Biochemist: The target is an RsmD family RNA methyltransferase from Bifidobacteriaceae: MRIIAGRFKGVPLTTPRSGTRPTTDRTKEAIFSRLDARQRVDGARVLDLYAGTGALGFEALSRGAQSCVFVEYSAPAAKLIAQTATALKAQRAWEPSMSVHVVKAKAERYVEKMAGHHEDGLFDLVLIDPPYAVTTDDCNALLERLVSGELVHTPQAGHDEDRQDEASHDGPEQYGPLPLIMLERSTRSKAPTAPTGWTLADRRDYGETAVFYFSPDCSPAQA

The starting nanobody, numbered sequentially like the target, is: EVQLVESGGGVVQPGGSLRLSCAASGFTRRPGGMYWYRQAAGIERELIASITSLGYAYYVDSVKGRFTISRDNSENTMYLQMNSLRAEDTGLYYCAAQERGSRRYPSLRPIYWGQGTLVTVSS

The predicted pose of the binder on its target:
């Protein structure tokens, strides 16, 4: 497995031991082609849950992400992610403003620990590729905690006045893309449910892998 | 103040070419992603091409192979080379650019728009 495109193209990723479902190079290319088309990666604060080899998070960094937090429970896998990050930092393409953090933790425990009041959220793009043992109900709970714990920002009209005042506008369009959560599942698994205040923006199937994209509802302003 | 100024629009015959420019100024930080949108009469504005700060380009199917987006980061200028123009390419062409997030709100990456440049493809 390797980084497919971007400033770190071709860097190999060490495969962890069995028990994780590897994302194929084809599936990873399809995911990131869509994300790039919508400019979701460039400049993003990325969270890679169930990071495994770090394939998703490192691809995001290669394609222009500002930062990535890798959450991986396996100590050997977390060590391999840290080694890959060190190799990338040694490359000419690494920018000093980029950052990587590797967290040895269960994804659910990390999300619970980081939950709180985060005015701007902590992440713009959350990438989730859980192992086969994680159920759809587990995924739904994780999605709900990401939102309720404000790891991602859910826009609300009255609560965002200060943010809107920070930028000048010359046209009809608002701020840039809303945060996005991407979840990989087997096509055989029950489809996940969008968390409160969010919607399933798209689903794409690549062979036996289903990829779900969740974004905030464009809810009307509350009276 | 952030400003985006399109130029290069005009009247052209089918099969002809135009090159659009979008000059960006007033950004506190170099813009991240840049975009070309098109609006035909009576239709909502549609994305036709985008380019990341690293130079990776995306195109919708209707322009792929005919249009080329590029950018010059040292000049904060984006270009759209339009070849093999068709009548359905007629419309207002808007550039847009995404500012990087502020120190206080890194997730707020506002998109700024130009005023548009008219492209008319007619025989």
């Amino acid at each position: 497995m390797r980084i497919i495109a971007g400033r770190f193209k071709g860097v190999p990723l060490t495969t962890p031991r069995s028990g994780t479902r590897p994302t194929t190079d084809r599936t990873k290319e399809a995911i990131f082609s869509r994300l790039d088309a919508r400019q979701r990666v460039d400049g993003a604060r990325v969270l890679d849950l169930y990071a495994g080899t770090g394939a998703l998070g490192f691809e995001a960094l290669s394609r222009g992400a500002q930062s990535c937090v890798f959450v991986e429970y396996s100590a050997p896998a977390a060590k391999l992610i840290a080694q890959t990050a060190t190799a990338l930092k040694a490359q000419r393409a690494w920018e000093p403003s980029m950052s990587v953090h590797v967290v040895k933790a269960k994804a659910e425990r990390y999300v619970e620990k980081m939950a709180g009041h985060h005015e701007d959220g902590l992440f713009d793009l959350v990438l989730i590729d859980p192992p086969y043992a994680v159920t759809t109900d587990d995924c739904n709970a994780l999605l709900e905690r990401l939102v309720s714990g404000e790891l991602v920002h859910t826009p609300q009209a009255g609560h965002d006045e200060d943010r809107q005042d920070e930028a000048s506008h010359d046209g009809p369009e608002q701020y840039g893309p809303l945060p996005l959560i991407m979840l990989e599942r087997s096509t055989r698994s029950k489809a996940p449910t969008a968390p409160t205040g969010w919607t399933l923006a798209d689903r794409r199937d690549y062979g036996e892998t289903a990829v779900f994209y969740f974004s905030p509802d464009c809810s009307p302003a509350q009276a | 103040e952030v400003q985006l100024v399109e130029s290069g629009g005009g009247v052209v015959q089918p099969g002809g070419s135009l090159r659009l420019s979008c000059a960006a100024s007033g950004f506190t930080r170099r813009p991240g992603g840049m975009y070309w949108y098109r609006q035909a009469a009576g239709i909502e504005r549609e994305l036709i091409a985008s380019i990341t700060s690293l130079g990776y380009a995306y195109y919708v199917d209707s322009v792929k192979g005919r249009f080329t987006i590029s950018r010059d980061n040292s000049e904060n200028t984006m270009y759209l080379q339009m070849n093999s123009l068709r009548a359905e390419d007629t419309g207002l062409y808007y550039c847009a650019a995404q500012e990087r997030g502020s120190r206080r709100y890194p997730s707020l990456r506002p998109i700024y728009w130009g005023q548009g440049t008219l492209v008319t493809v007619s025989s």

Structural biologist: All structures and outcomes here are computed predictions, with no experiment to confirm them.

Biochemist: What do Y58K and S107G do? The binder's Tyr58 rests against target Ala37, and its Ser107 hydrogen-bonds to target Asp120 through backbone and side chain.

Structural biologist: By the model, this design is far less likely to bind than its parent, the starting nanobody. No reliable pose emerges. Glycine could keep the backbone bond, so losing the ring may be the larger cost, though neither edit is isolated.

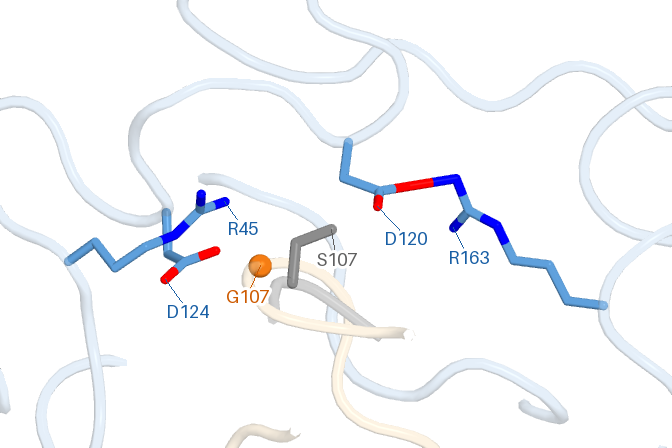
S107G near target Asp120 and Arg163, with the old side chain gray, the new residue orange and target residues blue. Each close-up shows one of several predicted models, with close polar atoms joined by dashes; the discussion ignores those that don't recur across predictions.

Biochemist: And S53H with Q98V? Ser53 hydrogen-bonds to target Asp42 through backbone and hydroxyl, while Gln98 grazes target Gln39, Gly176 and Pro177.

Structural biologist: They are expected to reduce affinity sharply, so the parent stays. The binder's placement becomes uncertain. Histidine may be too bulky where a small hydroxyl meets the carboxylate.

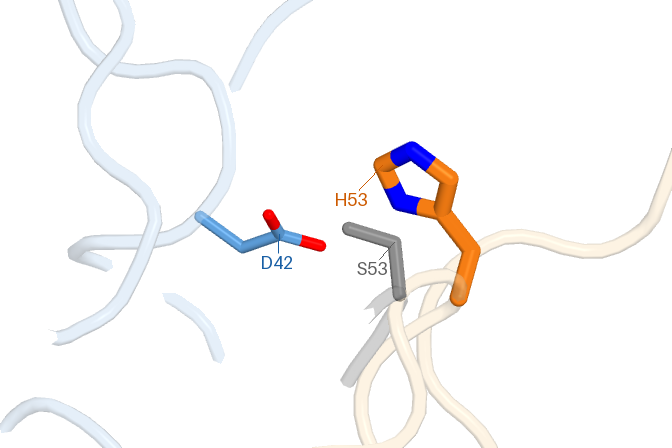
S53H beside target Asp42.

Biochemist: What about L54V and L108R? Leu54 touches target Arg7, Arg63 and Gly64, and Leu108 touches target Arg163 and Tyr175.

Structural biologist: The model makes binding less likely, and neither is kept. Val54 retains the same partners, while Arg108 holds Tyr175 but loses Arg163, perhaps through charge repulsion.

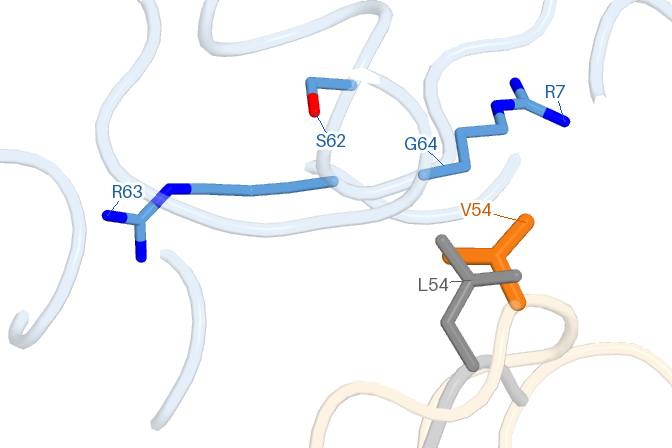
L54V among target Arg7, Arg63 and Gly64.

Biochemist: Y105V comes with S107N. Tyr105 hydrogen-bonds to target Glu119 and lies against target Asp120, Ser107's partner.

Structural biologist: Expected affinity falls steeply, and the parent stands. There is no dependable complex to inspect, but changing both hydroxyl-bearing residues may loosen CDR3 from this acidic patch.

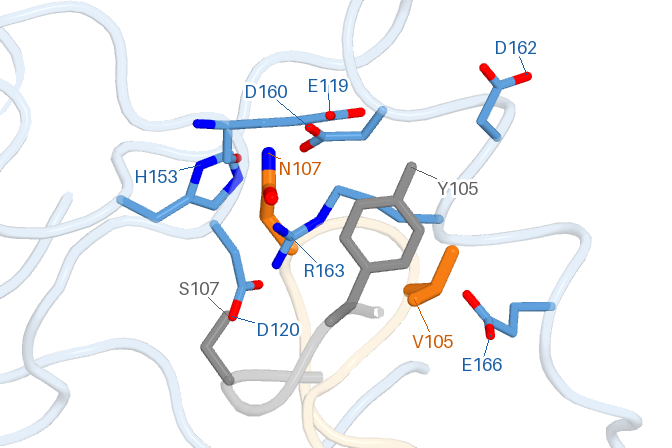
S107N and Y105V laid onto the parent's pose, near target Glu119, Asp120 and Arg163.

Biochemist: How about L54F, Q98R and I111L? Leu54 sits by the target's arginines, Gln98 makes only glancing contact, and Ile111 meets target Gly176.

Structural biologist: This design is much less likely to bind, by the model, and is dropped. Its pose is unresolved. Phenylalanine might crowd the arginines, but either accompanying edit could be responsible.

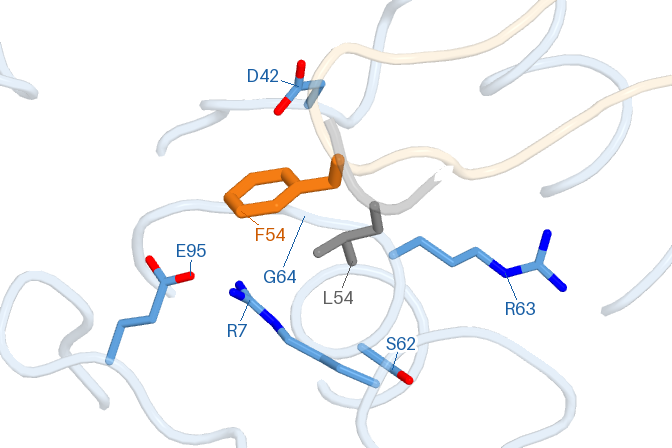
L54F near target Arg7, Asp42 and Arg63.

Biochemist: What of T52Q, L54W and R104K? Thr52 touches target Asp42, Leu54 adjoins those same arginines, and Arg104 brushes target Glu119, Asp120 and Asp162.

Structural biologist: A large reduction in affinity is expected, leaving the parent in place. The model cannot settle on a pose, possibly because two enlarged side chains keep CDR2 from approaching Asp42.

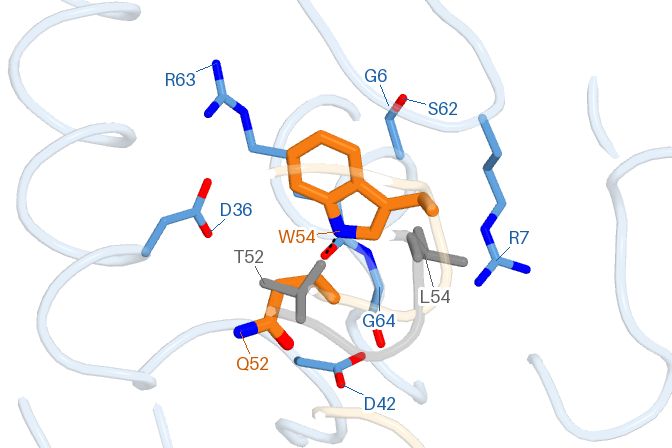
L54W and T52Q near target Arg7, Asp42 and Arg63.

Biochemist: And S53K with Y112T? Ser53 bonds to target Asp42, whereas Tyr112 has no consistent target partner.

Structural biologist: Binding is far less likely by the model, so both are discarded. No trustworthy pose remains. Lysine complements aspartate in charge, but like histidine it probably cannot reproduce serine's short hydrogen bond.

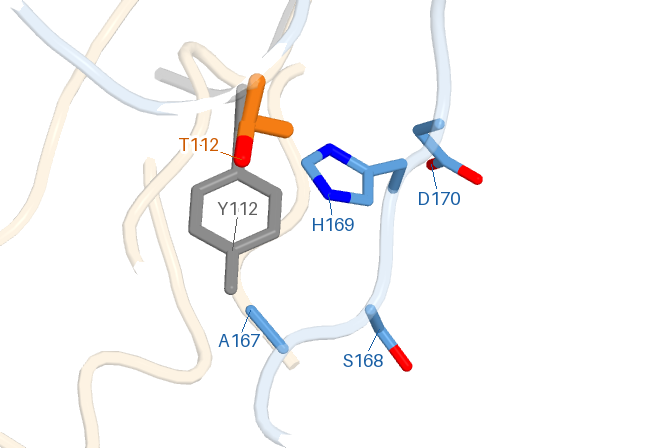
Y112T laid onto the parent's pose, near target Ala167, Ser168, His169 and Asp170.

Biochemist: What do R29Y and Y56F do? Arg29 makes no lasting target contact, and Tyr56 lies against target Gly6, hydrogen-bonding to its backbone.

Structural biologist: They are expected to enhance affinity, and this design becomes the parent. Phe56 touches target Ala5, Gly6 and Arg63, while the binder's Leu108 and Pro110 gain contacts. Tyr29 stays unengaged, which suggests, without proving, that the benefit comes from a plain ring packing better at 56.

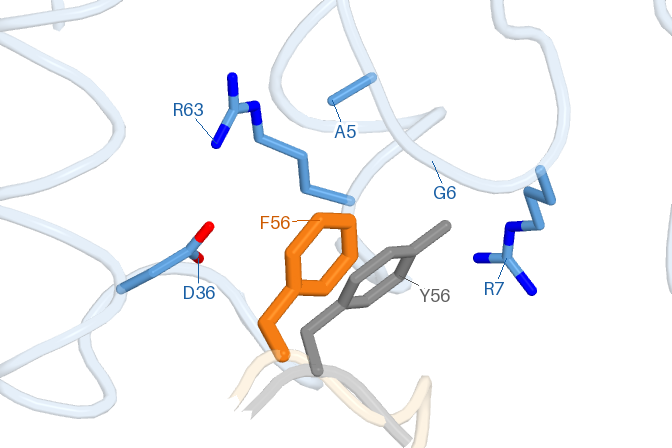
Y56F against target Ala5, Gly6 and Arg63.

Biochemist: How about L54V, P106G and S107G? Leu54 touches target Arg7, Arg63 and Gly64. Pro106 leans on target Arg45 and Asp120, and Ser107 now bonds to target Asp120 and Arg163.

Structural biologist: By the model, binding is more likely, and all three carry forward. Val54 keeps both its arginine contacts, each glycine's backbone hydrogen-bonds to Asp120, and the binder's Gln98 gains a bond to target Gly176. A more flexible loop may fit the carboxylate better. L54V and S107G both appear in rejected designs, so context evidently matters.

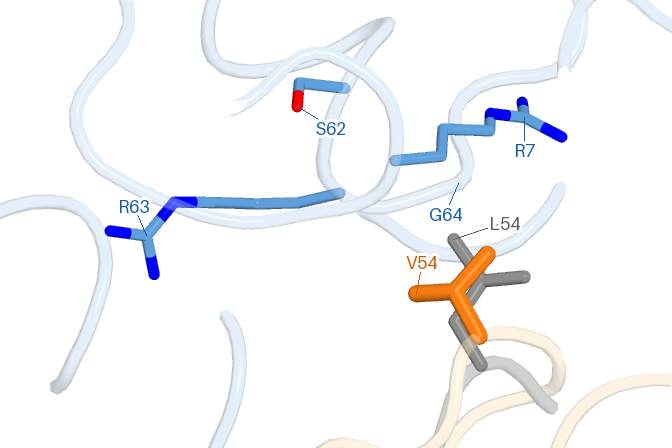
L54V beside target Arg7, Ser62, Arg63 and Gly64.

Biochemist: What do V54F, Q98R and I111L do on this parent? Val54 touches target Arg7 and Arg63, and Gln98 bonds to target Gly176's backbone. Ile111 contacts target Tyr175 and Gln174, pairing backbones with the latter.

Structural biologist: They are expected to reduce affinity greatly and are not kept. Again the pose is unreliable. Bulk at 54 or a long cation at 98 may not fit, but the edits remain confounded.

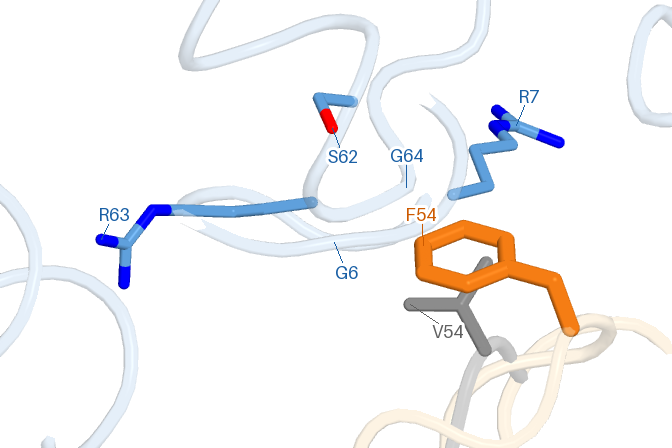
V54F near target Gly6, Arg7 and Arg63.

Biochemist: And V54Q, F56R and R100K? Val54 meets those arginines, and Phe56 covers target Ala5, Gly6 and Arg63. Arg100 forms salt bridges with target Asp42 and Glu95, close to target Arg7.

Structural biologist: The model finds this design less likely to bind, so the parent holds. Gln54 adds contact with target Gly64. Arg56 pairs with target Glu29 but sits near the like-charged Arg63, and Lys100 keeps Glu95 while losing Asp42. Repulsion and the lost bridge plausibly outweigh the gains.

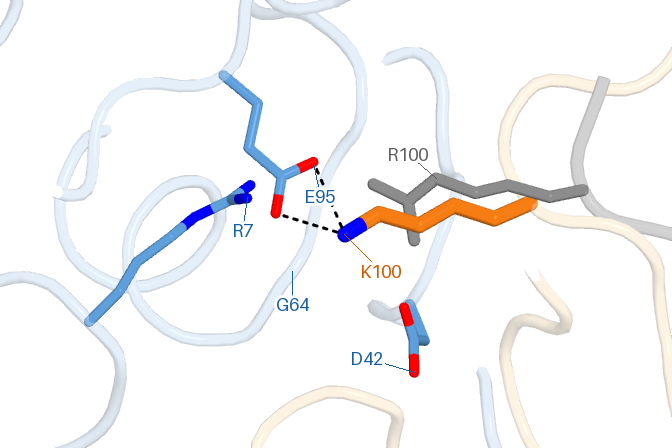
R100K among target Arg7, Asp42 and Glu95.

Biochemist: What about Q98L and L108R? Gln98 bonds to target Gly176, and Leu108 rests on target Tyr175 and Leu178.

Structural biologist: Enhanced affinity is expected, making this the new parent. Leu98 only skims the target, but Arg108 stretches along target Tyr175, Gly176, Pro177 and Leu178, and the binder's Met34 gains a backbone bond to target Gln39. Arginine's length may matter more than its charge here. Unlike the earlier L108R, this one has no contact with target Arg163 to lose, though Q98L could also contribute.

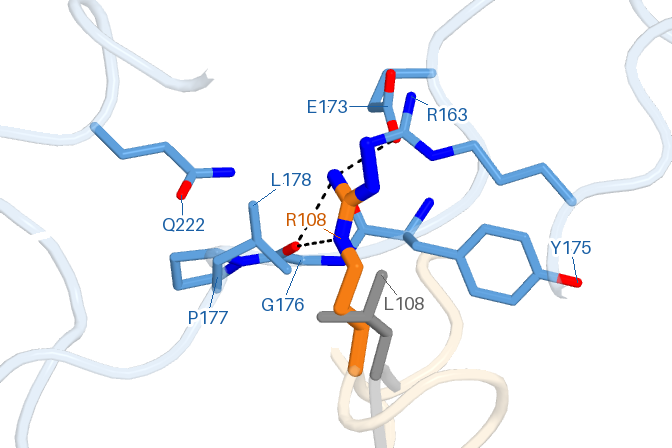
L108R along target Tyr175, Gly176, Pro177 and Leu178.

Biochemist: How do T52V and I111L fare? Thr52 touches target Asp42, and Ile111 lies along target Gln174, Tyr175 and Gly176.

Structural biologist: They are expected to reduce affinity, and the parent remains. Val52 still touches Asp42, while Leu111 keeps its backbone bond but loses Gly176. Target Asp36 trades the binder's Phe56 for Tyr58. Threonine's polarity or isoleucine's branching may suit these sites better, but the contacts leave that open.

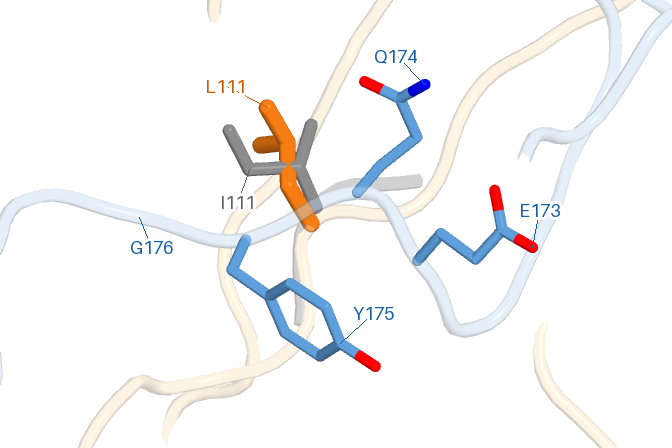
I111L beside target Gln174, Tyr175 and Gly176.

Biochemist: And Y35T with G107T? Tyr35 rests against target Gln39, and Gly107's backbone bonds to target Asp120.

Structural biologist: By the model, binding becomes far less likely, and neither is retained. Thr35 hydrogen-bonds to Gln39, but the binder's Met34 and Ile51 lose their backbone bonds to it. Thr107 shifts to target Asp124, His153 and Pro179. Two anchoring sites seem disturbed at once.

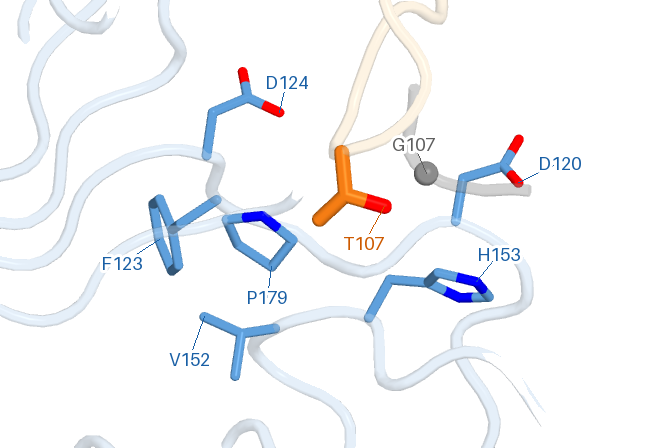
G107T near target Asp120, Asp124, His153 and Pro179.

Biochemist: Which design is best overall?

Structural biologist: The one carrying R29Y, L54V, Y56F, Q98L, P106G, S107G and L108R, which the model makes far more likely to bind than the start, with a confidently predicted interface. Its sequence is: EVQLVESGGGVVQPGGSLRLSCAASGFTYRPGGMYWYRQAAGIERELIASITSVGFAYYVDSVKGRFTISRDNSENTMYLQMNSLRAEDTGLYYCAALERGSRRYGGRRPIYWGQGTLVTVSS

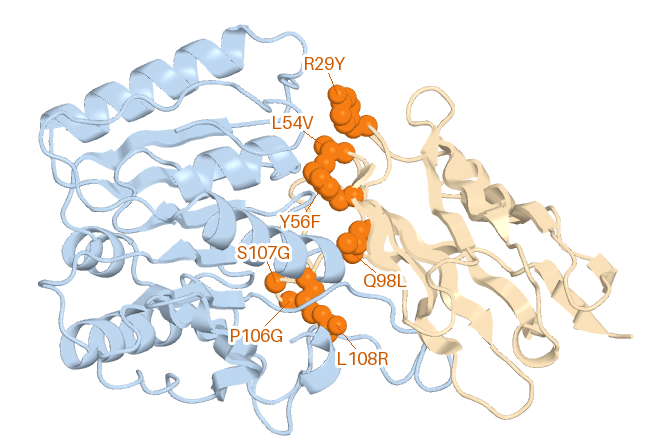
The whole final complex, with the target pale blue, the binder pale orange and side chains that differ from the start as orange spheres.

Biochemist: So what does this target want from a binder?

Structural biologist: The predictions favor a close approach to target Gln39 and Asp42, using backbone hydrogen bonds along with the binder's aromatic Tyr35, small polar Thr52 and Ser53, and salt-bridging Arg100. Beside target Arg63, they favor a compact aliphatic residue at 54 and an uncharged ring at 56, with Tyr58 kept against target Ala37.

In CDR3, they favor glycines at 106 and 107 presenting backbone to target Asp120. The target's Gln174 to Leu178 stretch takes a long side chain at 108 and backbone pairing from the binder's Arg109 and Ile111, with leucine accepted nearby at 98.

They argue against enlarging binder positions 52 to 54, putting positive charge at 56 or 58, removing the rings at 35 or 105, and using asparagine or threonine at 107. Since every design combines edits, each single-position preference remains an inference.